# Side-chain recognition between a minibinder and the Obg G domain

The target is the OBG-type G domain of the GTPase Obg from Chlorobaculum parvum. Its site spans several strands, the neighbouring loops and a helix, and faces a three-helix minibinder of 76 residues.

Target sequence: ADVGLVGFPNAGKSTLISVFSAARPKIADYPFTTLVPNLGIVRYDDYKSFVMADIPGIIEGAAEGRGLGIQFLRHIQRTKTLLVMVPSDSADIAAEYATLLRELEKFDASLLSKPRLAVITKMDIAPEDFAIPELEPGIKVIAISSVAGQGLKALKDELWRQIS

Starting binder: MTEKERRLFEKVRHIVKDMADFMVIIKYTNPQATDEQMESLMKHVVDQVLENFDPELLPYADEFFEIMIERYRELQ

The two are predicted to dock like this:
């Protein structure tokens, strides 16, 4: 994938893939498939597109001992950028962000060397006085609401900039 | 082919090569899948990308299928 999504289940990863994707291949229609990556093909313009995928959704098969470690790790290592997603209604946005980075490091410390940006999701339910806390020095942070269509163009532009 | 078709072809070539990475993941999560089943899935994915994304490239479906298979084999 060009863009790997990182976030807890309530972060809006599936919703973002759904609203961004111009095409989502129907892999689950094949009867031999037991695990299907959550992915989509995003159109940036007529001649520019990228693949977006949920990183933890790809990992779920590794717990069953099917030898996913090395091939999955090679796939993640080919990802161009990571999008770290934290919802606006998180009890502690900065702590959740830090936890996600620690989980990436536990999986493979080299992932912390990849380009990344942060997105605060679900801004449609954020209070008017909501303020984005400091996450880490120099990190780009974009606020979005997938359901309201807010901030999506800015996010798409920044993702394209990082992967091209 | 036209210049427009050439630009679209290169865009879809990138998508198809990246999708081959997911075919490797699918094979590992479904180790009993036969080569024939994996090839059928890859052809289906190419057809879906073209039909839903760039249908004017449908005449090139066999070429994109070969690109995906070649990349898939490289990643094995």
């Amino acid at each position: 994938a060009d863009v790997g999504l990182v976030g807890f289940p309530n972060a809006g990863k599936s919703t973002l893939i759904s609203v961004f994707s111009a095409a989502r291949p129907k892999i689950a229609d094949y009867p031999f498939t037991t695990l299907v990556p959550n992915l989509g093909i995003v159109r940036y313009d007529d001649y520019k597109s990228f693949v977006m995928a949920d990183i933890p959704g790809i990992i779920e098969g590794a717990a069953e001992g099917r030898g996913l470690g090395i091939q999955f790790l090679r796939h993640i290592q080919r990802t161009k950028t990571l999008l770290v997603m934290v919802p606006s209604d998180s009890a502690d946005i900065a702590a959740e962000y830090a936890t996600l980075l620690r989980e990436l490091e536990k999986f493979d410390a080299s992932l912390l060397s990849k380009p990344r940006l942060a997105v605060i999701t679900k801004m449609d339910i954020a209070p008017e006085d909501f303020a984005i806390p400091e996450l880490e020095p120099g990190i780009k942070v974009i606020a979005i609401s997938s359901v309201a269509g807010q901030g999506l163009k800015a996010l798409k532009d920044e993702l394209w900039r990082q992967i091209s | 082919m036209t210049e427009k078709e050439r630009r679209l072809f290169e865009k879809v070539r990138h998508i198809v090569k990246d999708m081959a990475d997911f075919m490797v993941i699918i094979k590992y999560t479904n180790p009993q899948a036969t080569d024939e089943q994996m090839e059928s899935l890859m052809k289906h994915v190419v057809d879906q990308v073209l039909e839903n994304f760039d249908p004017e490239l449908l005449p090139y479906a066999d070429e994109f299928f070969e690109i995906m298979i070649e990349r898939y084999r490289e990643l094995q």

Every structure and effect on binding described here comes from computation, not experiment. Each candidate is made from, and compared with, the incumbent, the best design so far.

## 1. Phe53Asp

Binder Phe53, on helix 2, lies against target Ala22, Ala23, Ile41, Arg43 and Ser49. If Phe53Asp is introduced, predicted binding stays about the same, and the incumbent remains. Aspartate forms a salt bridge with target Arg43, which may offset the ring's lost packing.

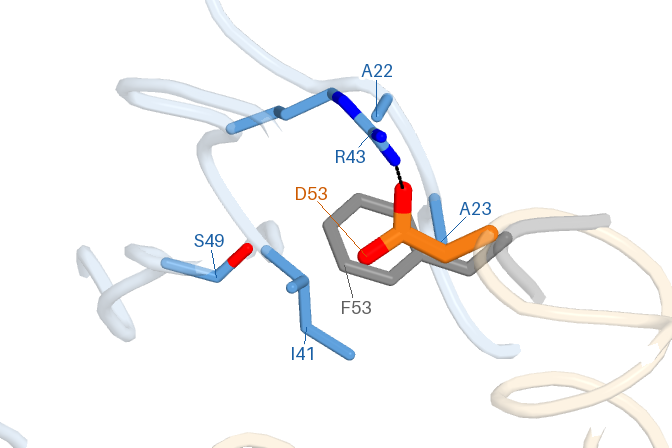
Phe53Asp near target Ile41, Arg43 and Ser49, with the old side chain gray, the new one orange and target residues blue. Here and below, any dashes link polar atoms that lie close in one sampled model; the discussion ignores those that don't recur across predictions.

## 2. Gln37Phe

Binder Gln37, on helix 2, touches target Phe32. The Gln37Phe variant is predicted to bind worse than the incumbent. The ring meets target Tyr30 and Pro31 instead, while binder Ala33 and Met38 also lose Phe32. Uncovering that aromatic residue may be the cost.

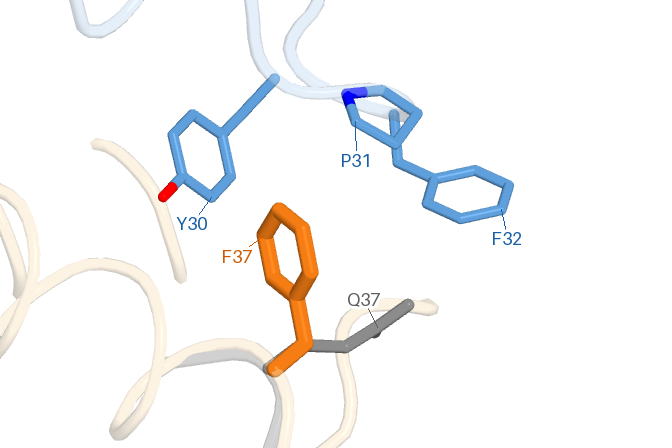
Gln37Phe beside target Tyr30, Pro31 and Phe32.

## 3. Tyr28Gln

Binder Tyr28, on helix 1, rests on target Leu68 and Gln71. Against the incumbent, Tyr28Gln comes out far worse in prediction. The complex cannot be modelled reliably, so contacts offer no explanation.

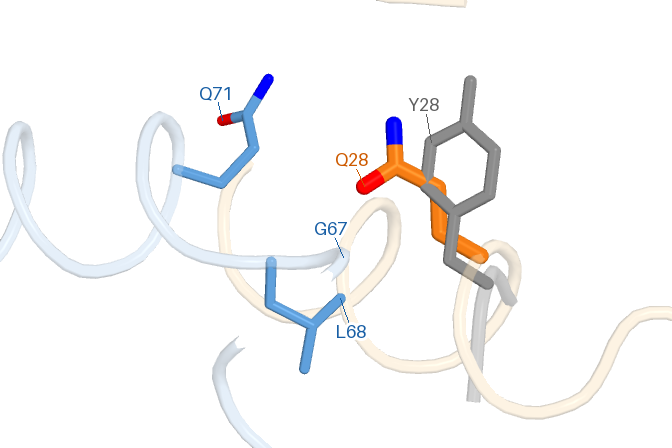
Tyr28Gln near target Leu68 and Gln71, with the old binder laid onto the new pose.

## 4. Met38Val + Gln48Phe + Phe53Thr

On binder helix 2, Met38 touches target Phe32, Gln48 hydrogen-bonds to the target's Lys26 backbone, and Phe53 covers the patch around target Ile41. With these changes, binding is expected to weaken. Val38 and Thr53 only graze the target, while Phe48 gains packing but lacks the hydrogen bond. Any of these losses could contribute.

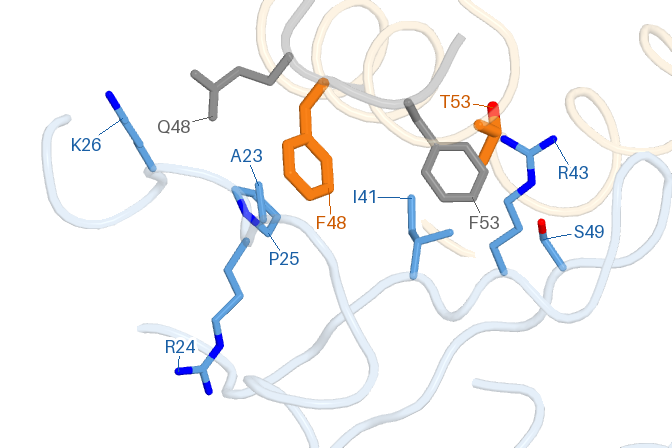
Phe53Thr and Gln48Phe with target Pro25, Lys26, Ile41 and Arg43.

## 5. Leu41Phe

Binder Leu41, on helix 2, sits among target Ile27, Tyr30 and Phe32. The Leu41Phe variant is modelled as a poorer binder than the incumbent. The ring keeps those partners, but binder Phe22 loses target Pro37 and His75, suggesting that extra bulk disturbs the neighbouring helix's fit.

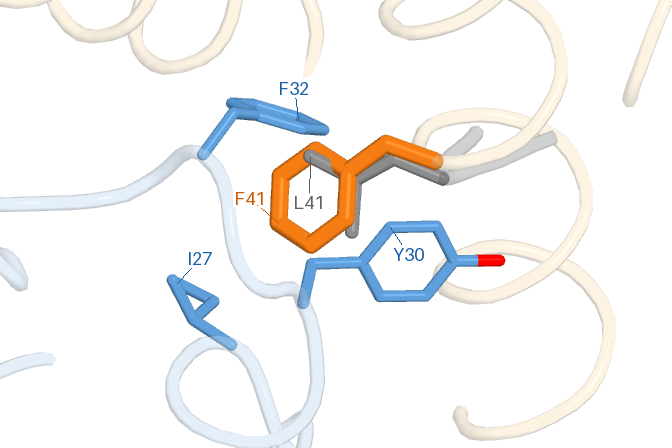
Leu41Phe among target Ile27, Tyr30 and Phe32.

## 6. Asp18Glu + His44Asn + Phe53His

Binder Asp18, on helix 1, contacts target Ala1 and Val51. On helix 2, His44 touches target Tyr30, and Phe53 lies against target Arg43 and Ser49. Compared with the incumbent, this combination is predicted to bind far better, and it is carried forward.

Glu18 adds packing against target Asp2 despite their like charges, Asn44 keeps target Tyr30, and His53 gains a hydrogen bond to target Ser49. A ring that both packs and bonds plausibly suits this partly polar patch, although no single change can be credited.

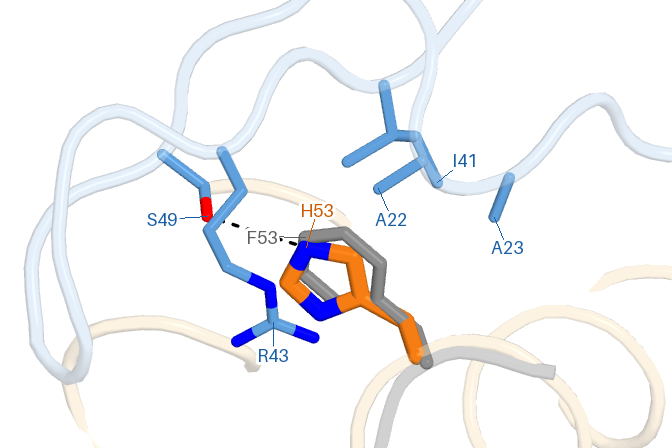
Phe53His with target Ala23, Ile41, Arg43 and Ser49.

## 7. Asp21Glu + Phe22Val + Thr29Leu

On binder helix 1, Asp21 pairs with target Arg78, Phe22 spans target Ala1, Pro37, Leu39, Val51 and Ala53, and Thr29 touches target Leu35. If all three change, predicted binding weakens. Glu21 and Leu29 keep those partners, but Val22 reaches only target Pro37, making lost hydrophobic packing the likeliest cause.

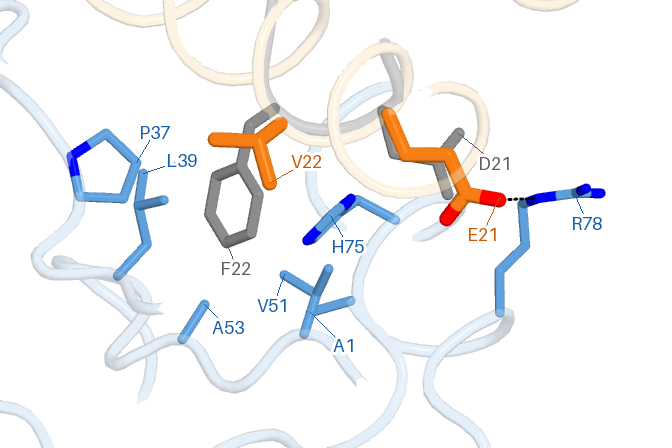
Phe22Val and Asp21Glu with target Pro37, Leu39, Val51 and Arg78.

## 8. Val49Ile

Binder Val49, on helix 2, meets target Ile41. The Val49Ile variant is predicted to bind about as well as the incumbent, which stays. Isoleucine preserves the nonpolar contact, and gains and losses elsewhere apparently balance.

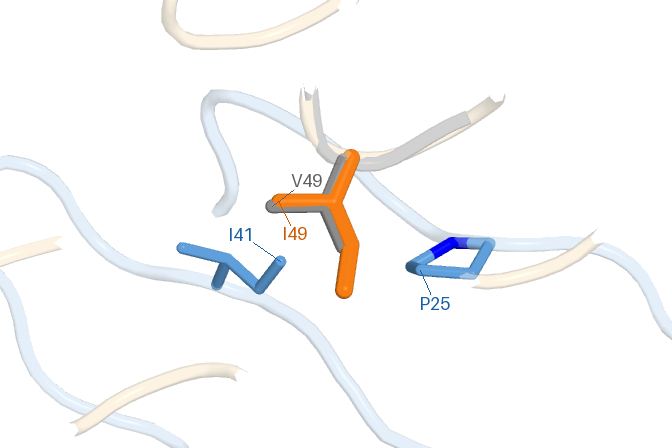
Val49Ile beside target Pro25 and Ile41.

## 9. Val45Tyr

Binder Val45, on helix 2, rests on target Pro25. Beside the incumbent, Val45Tyr gives weaker computed binding. Tyrosine additionally reaches target Ile27, but helix 1 gives up contacts with target Asp2, Leu39 and Ser49 while gaining others. The large ring may shift how the binder sits.

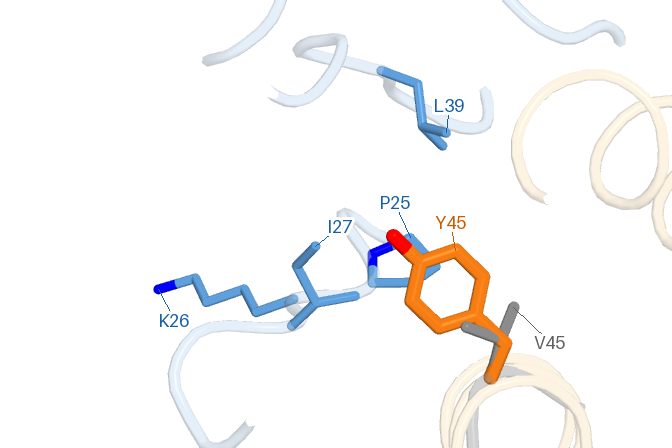
Val45Tyr with target Pro25, Ile27 and Leu39.

## 10. Asn52Gln

Binder Asn52, on helix 2, scarcely reaches target Ala22 and Ala23. If Asn52Gln is introduced, predicted binding improves, and this candidate becomes the incumbent. Glutamine lies against target Ala23 and hydrogen-bonds to the target's Arg24 backbone. Its extra methylene probably brings the amide within range.

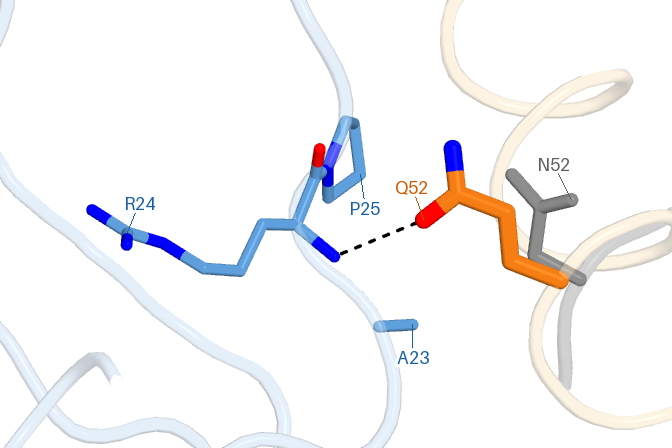
Asn52Gln beside target Ala23, Arg24 and Pro25.

## 11. Lys11Asn

Binder Lys11, on helix 1, bonds to the target's Asp46 backbone, touches its Tyr47, Lys48 and Ser49, and lies near its Arg43. The Lys11Asn variant is a better predicted binder and replaces the incumbent.

Asparagine hydrogen-bonds to both backbone and side chain of target Ser49. Target Arg43 gains a hydrogen bond with binder His53 and a salt bridge with binder Asp54. Removing charge repulsion and extending this polar network probably both help.

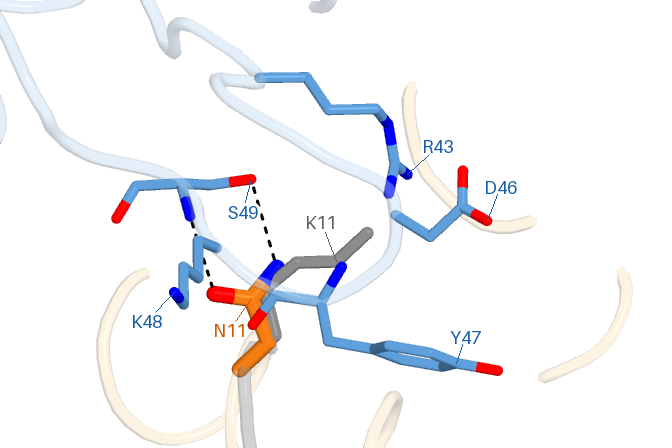
Lys11Asn with target Arg43, Asp46, Tyr47 and Ser49.

## 12. Leu75Gln

Binder Leu75, on helix 3, leans on target Arg78. Against the incumbent, Leu75Gln is roughly equivalent in prediction and is not kept. A hydrogen bond to the same arginine replaces the packing, apparently an even trade.

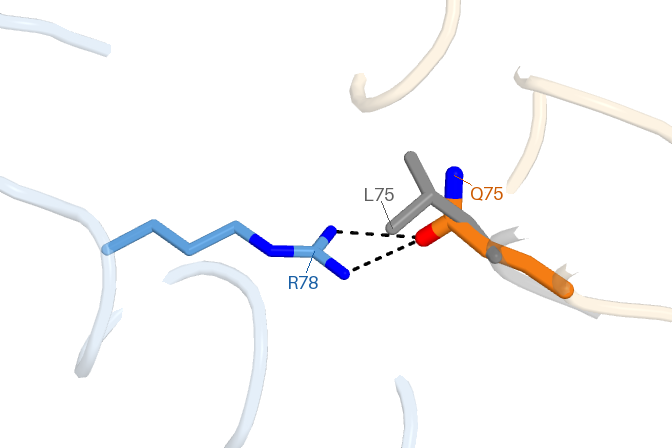
Leu75Gln beside target Arg78.

## 13. Tyr28Ala

Binder Tyr28 now touches target Gly69. If it becomes alanine, modelled binding stays about level, and the incumbent holds. Ala28 meets target Leu68 and Gln71, while binder Thr29 gains target Leu68 and Phe72, perhaps compensating for the ring.

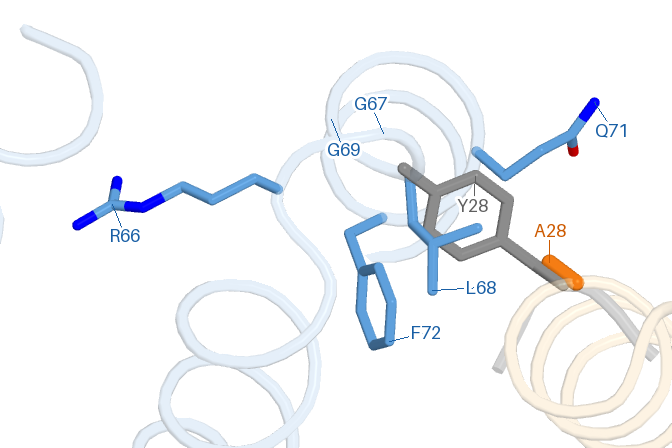
Tyr28Ala near target Leu68, Gly69, Gln71 and Phe72.

## 14. Arg7Leu + Tyr28Gln + Asn44Val

Binder Arg7, early in helix 1, touches target Tyr47, while binder Tyr28 and Asn44 touch target Gly69 and Tyr30, respectively. This variant is predicted to bind worse than the incumbent. Leu7 keeps its partner and Gln28 bonds to the target's Gln71 backbone, but Val44 has no lasting contact. Binder Glu18 and Phe22 also lose packing. The cause cannot be assigned to one change.

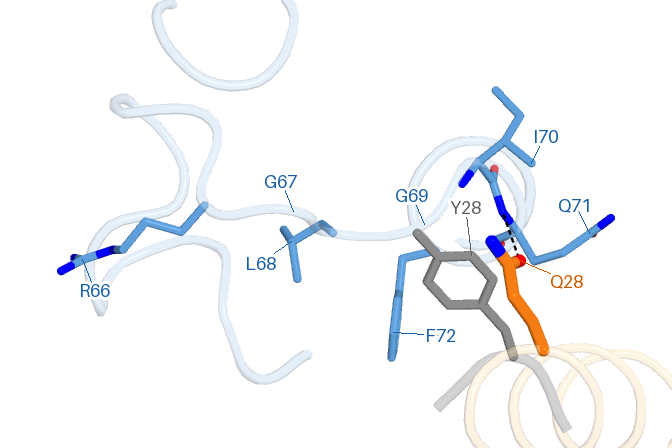
Tyr28Gln near target Gly69 and Gln71.

## 15. Tyr28Gln

Here binder Tyr28, against target Gly69, changes alone. Relative to the incumbent, predicted binding is about equal, and tyrosine stays. Glutamine hydrogen-bonds to the backbones of target Leu68 and Gln71. Candidate 14's loss therefore probably involves its other changes, and the contrast with candidate 3 suggests that the surrounding sequence matters.

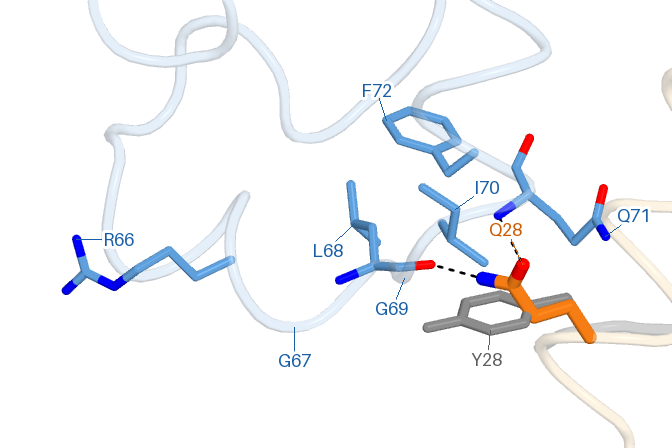
Tyr28Gln with target Leu68, Gly69 and Gln71.

## 16. Ala33Val

Binder Ala33, in the loop after helix 1, touches target Phe32. With valine introduced, binding is expected to stay much the same, leaving the incumbent in place. Val33 meets target Tyr30 instead, and new helix 1 contacts with target Ile27 may offset reduced packing on Phe32.

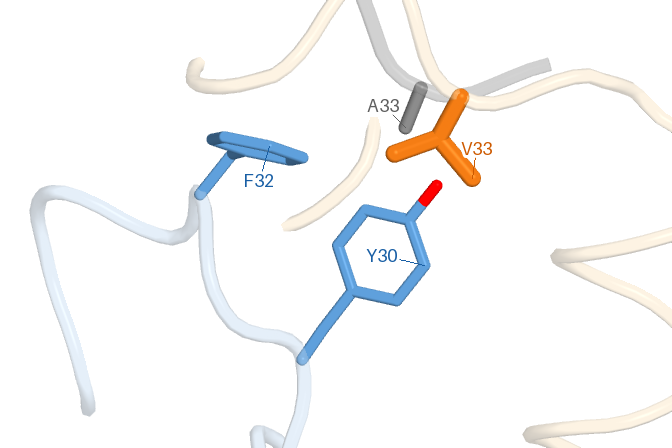
Ala33Val beside target Tyr30 and Phe32.

## 17. Val49Ser

Binder Val49 still lies against target Ile41. The Val49Ser variant is computed to be a far worse binder than the incumbent. Serine only brushes target Ala23, Pro25 and Ile41. Since isoleucine is tolerated, this position appears to need nonpolar bulk, which a small hydroxyl side chain cannot supply.

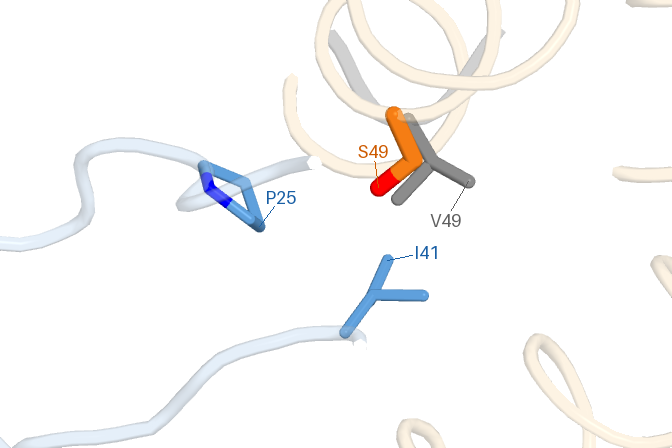
Val49Ser beside target Pro25 and Ile41.

## 18. Ile25Thr + Ile26Phe + Asn30Leu

On binder helix 1, Ile25 touches target Phe72 and His75, and Ile26 touches target Ile27 and Pro37. In the following loop, Asn30 hydrogen-bonds to target Thr34. Against the incumbent, the trio is predicted to be about equivalent and is not adopted. Thr25 keeps its partners, Phe26 adds target Ala28, and Leu30 touches only target Thr33. A new salt bridge from binder Glu18 to target Lys80 may help balance the lost polar contacts.

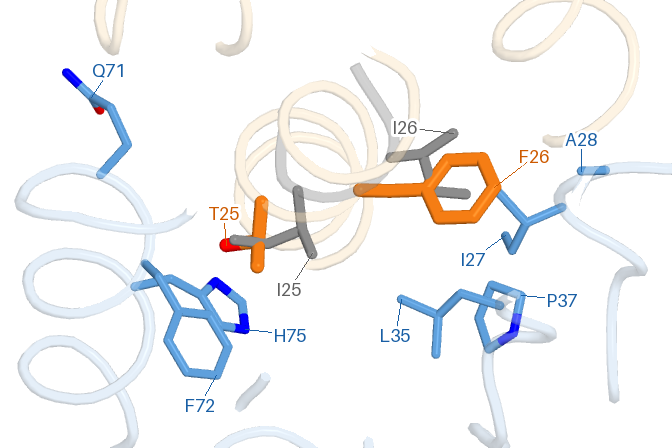
Ile26Phe and Ile25Thr with target Ile27, Ala28, Pro37, Phe72 and His75.

## 19. Leu8Phe + Tyr28Met + Ala33Ile

Binder Leu8, on helix 1, touches target Tyr47, while binder Tyr28 and Ala33 touch target Gly69 and Phe32, respectively. If these changes are made, predicted binding hardly moves, and the incumbent stands. Phe8 adds target Asp46, Met28 meets target Leu68 and Gln71, and Ile33 has no stable partner. These peripheral gains and losses may cancel.

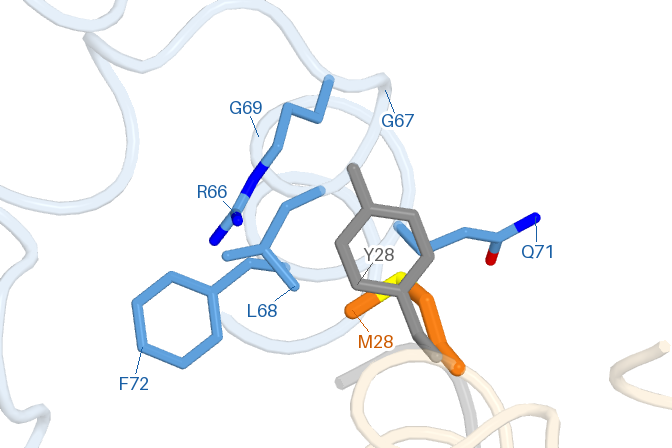
Tyr28Met near target Leu68, Gly69 and Gln71.

## What this target wants from a binder

The best design overall is candidate 11, carrying Lys11Asn + Asp18Glu + His44Asn + Asn52Gln + Phe53His. It is predicted to bind far better than the start, with a confidently modelled interface.

Final binder: MTEKERRLFENVRHIVKEMADFMVIIKYTNPQATDEQMESLMKNVVDQVLEQHDPELLPYADEFFEIMIERYRELQ

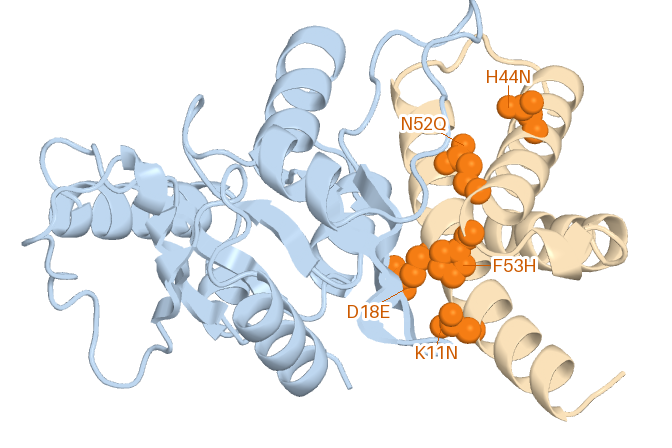
The final complex, with the target pale blue, the binder pale orange and side chains that differ from the start as orange spheres.

The predictions favor a closely fitted hydrophobic centre on binder helices 1 and 2. This means valine or isoleucine at 49 against target Ile41, moderately sized aliphatic residues at 41 and 45, and probably a large ring at 22 over target Pro37, Leu39 and Val51.

Around that centre, they favor neutral hydrogen-bonding side chains of suitable length: asparagine at binder position 11 for target Ser49, and glutamine at 52 for the target's Arg24 backbone. Binder Glu18, Asn44 and His53 are supported as a group. In the final design, positions 28, 33 and 75 accept alternatives without predicted gain.

The predictions disfavor serine at binder position 49, aromatic bulk at 37, 41 or 45, and a positive charge at 11 beside target Arg43.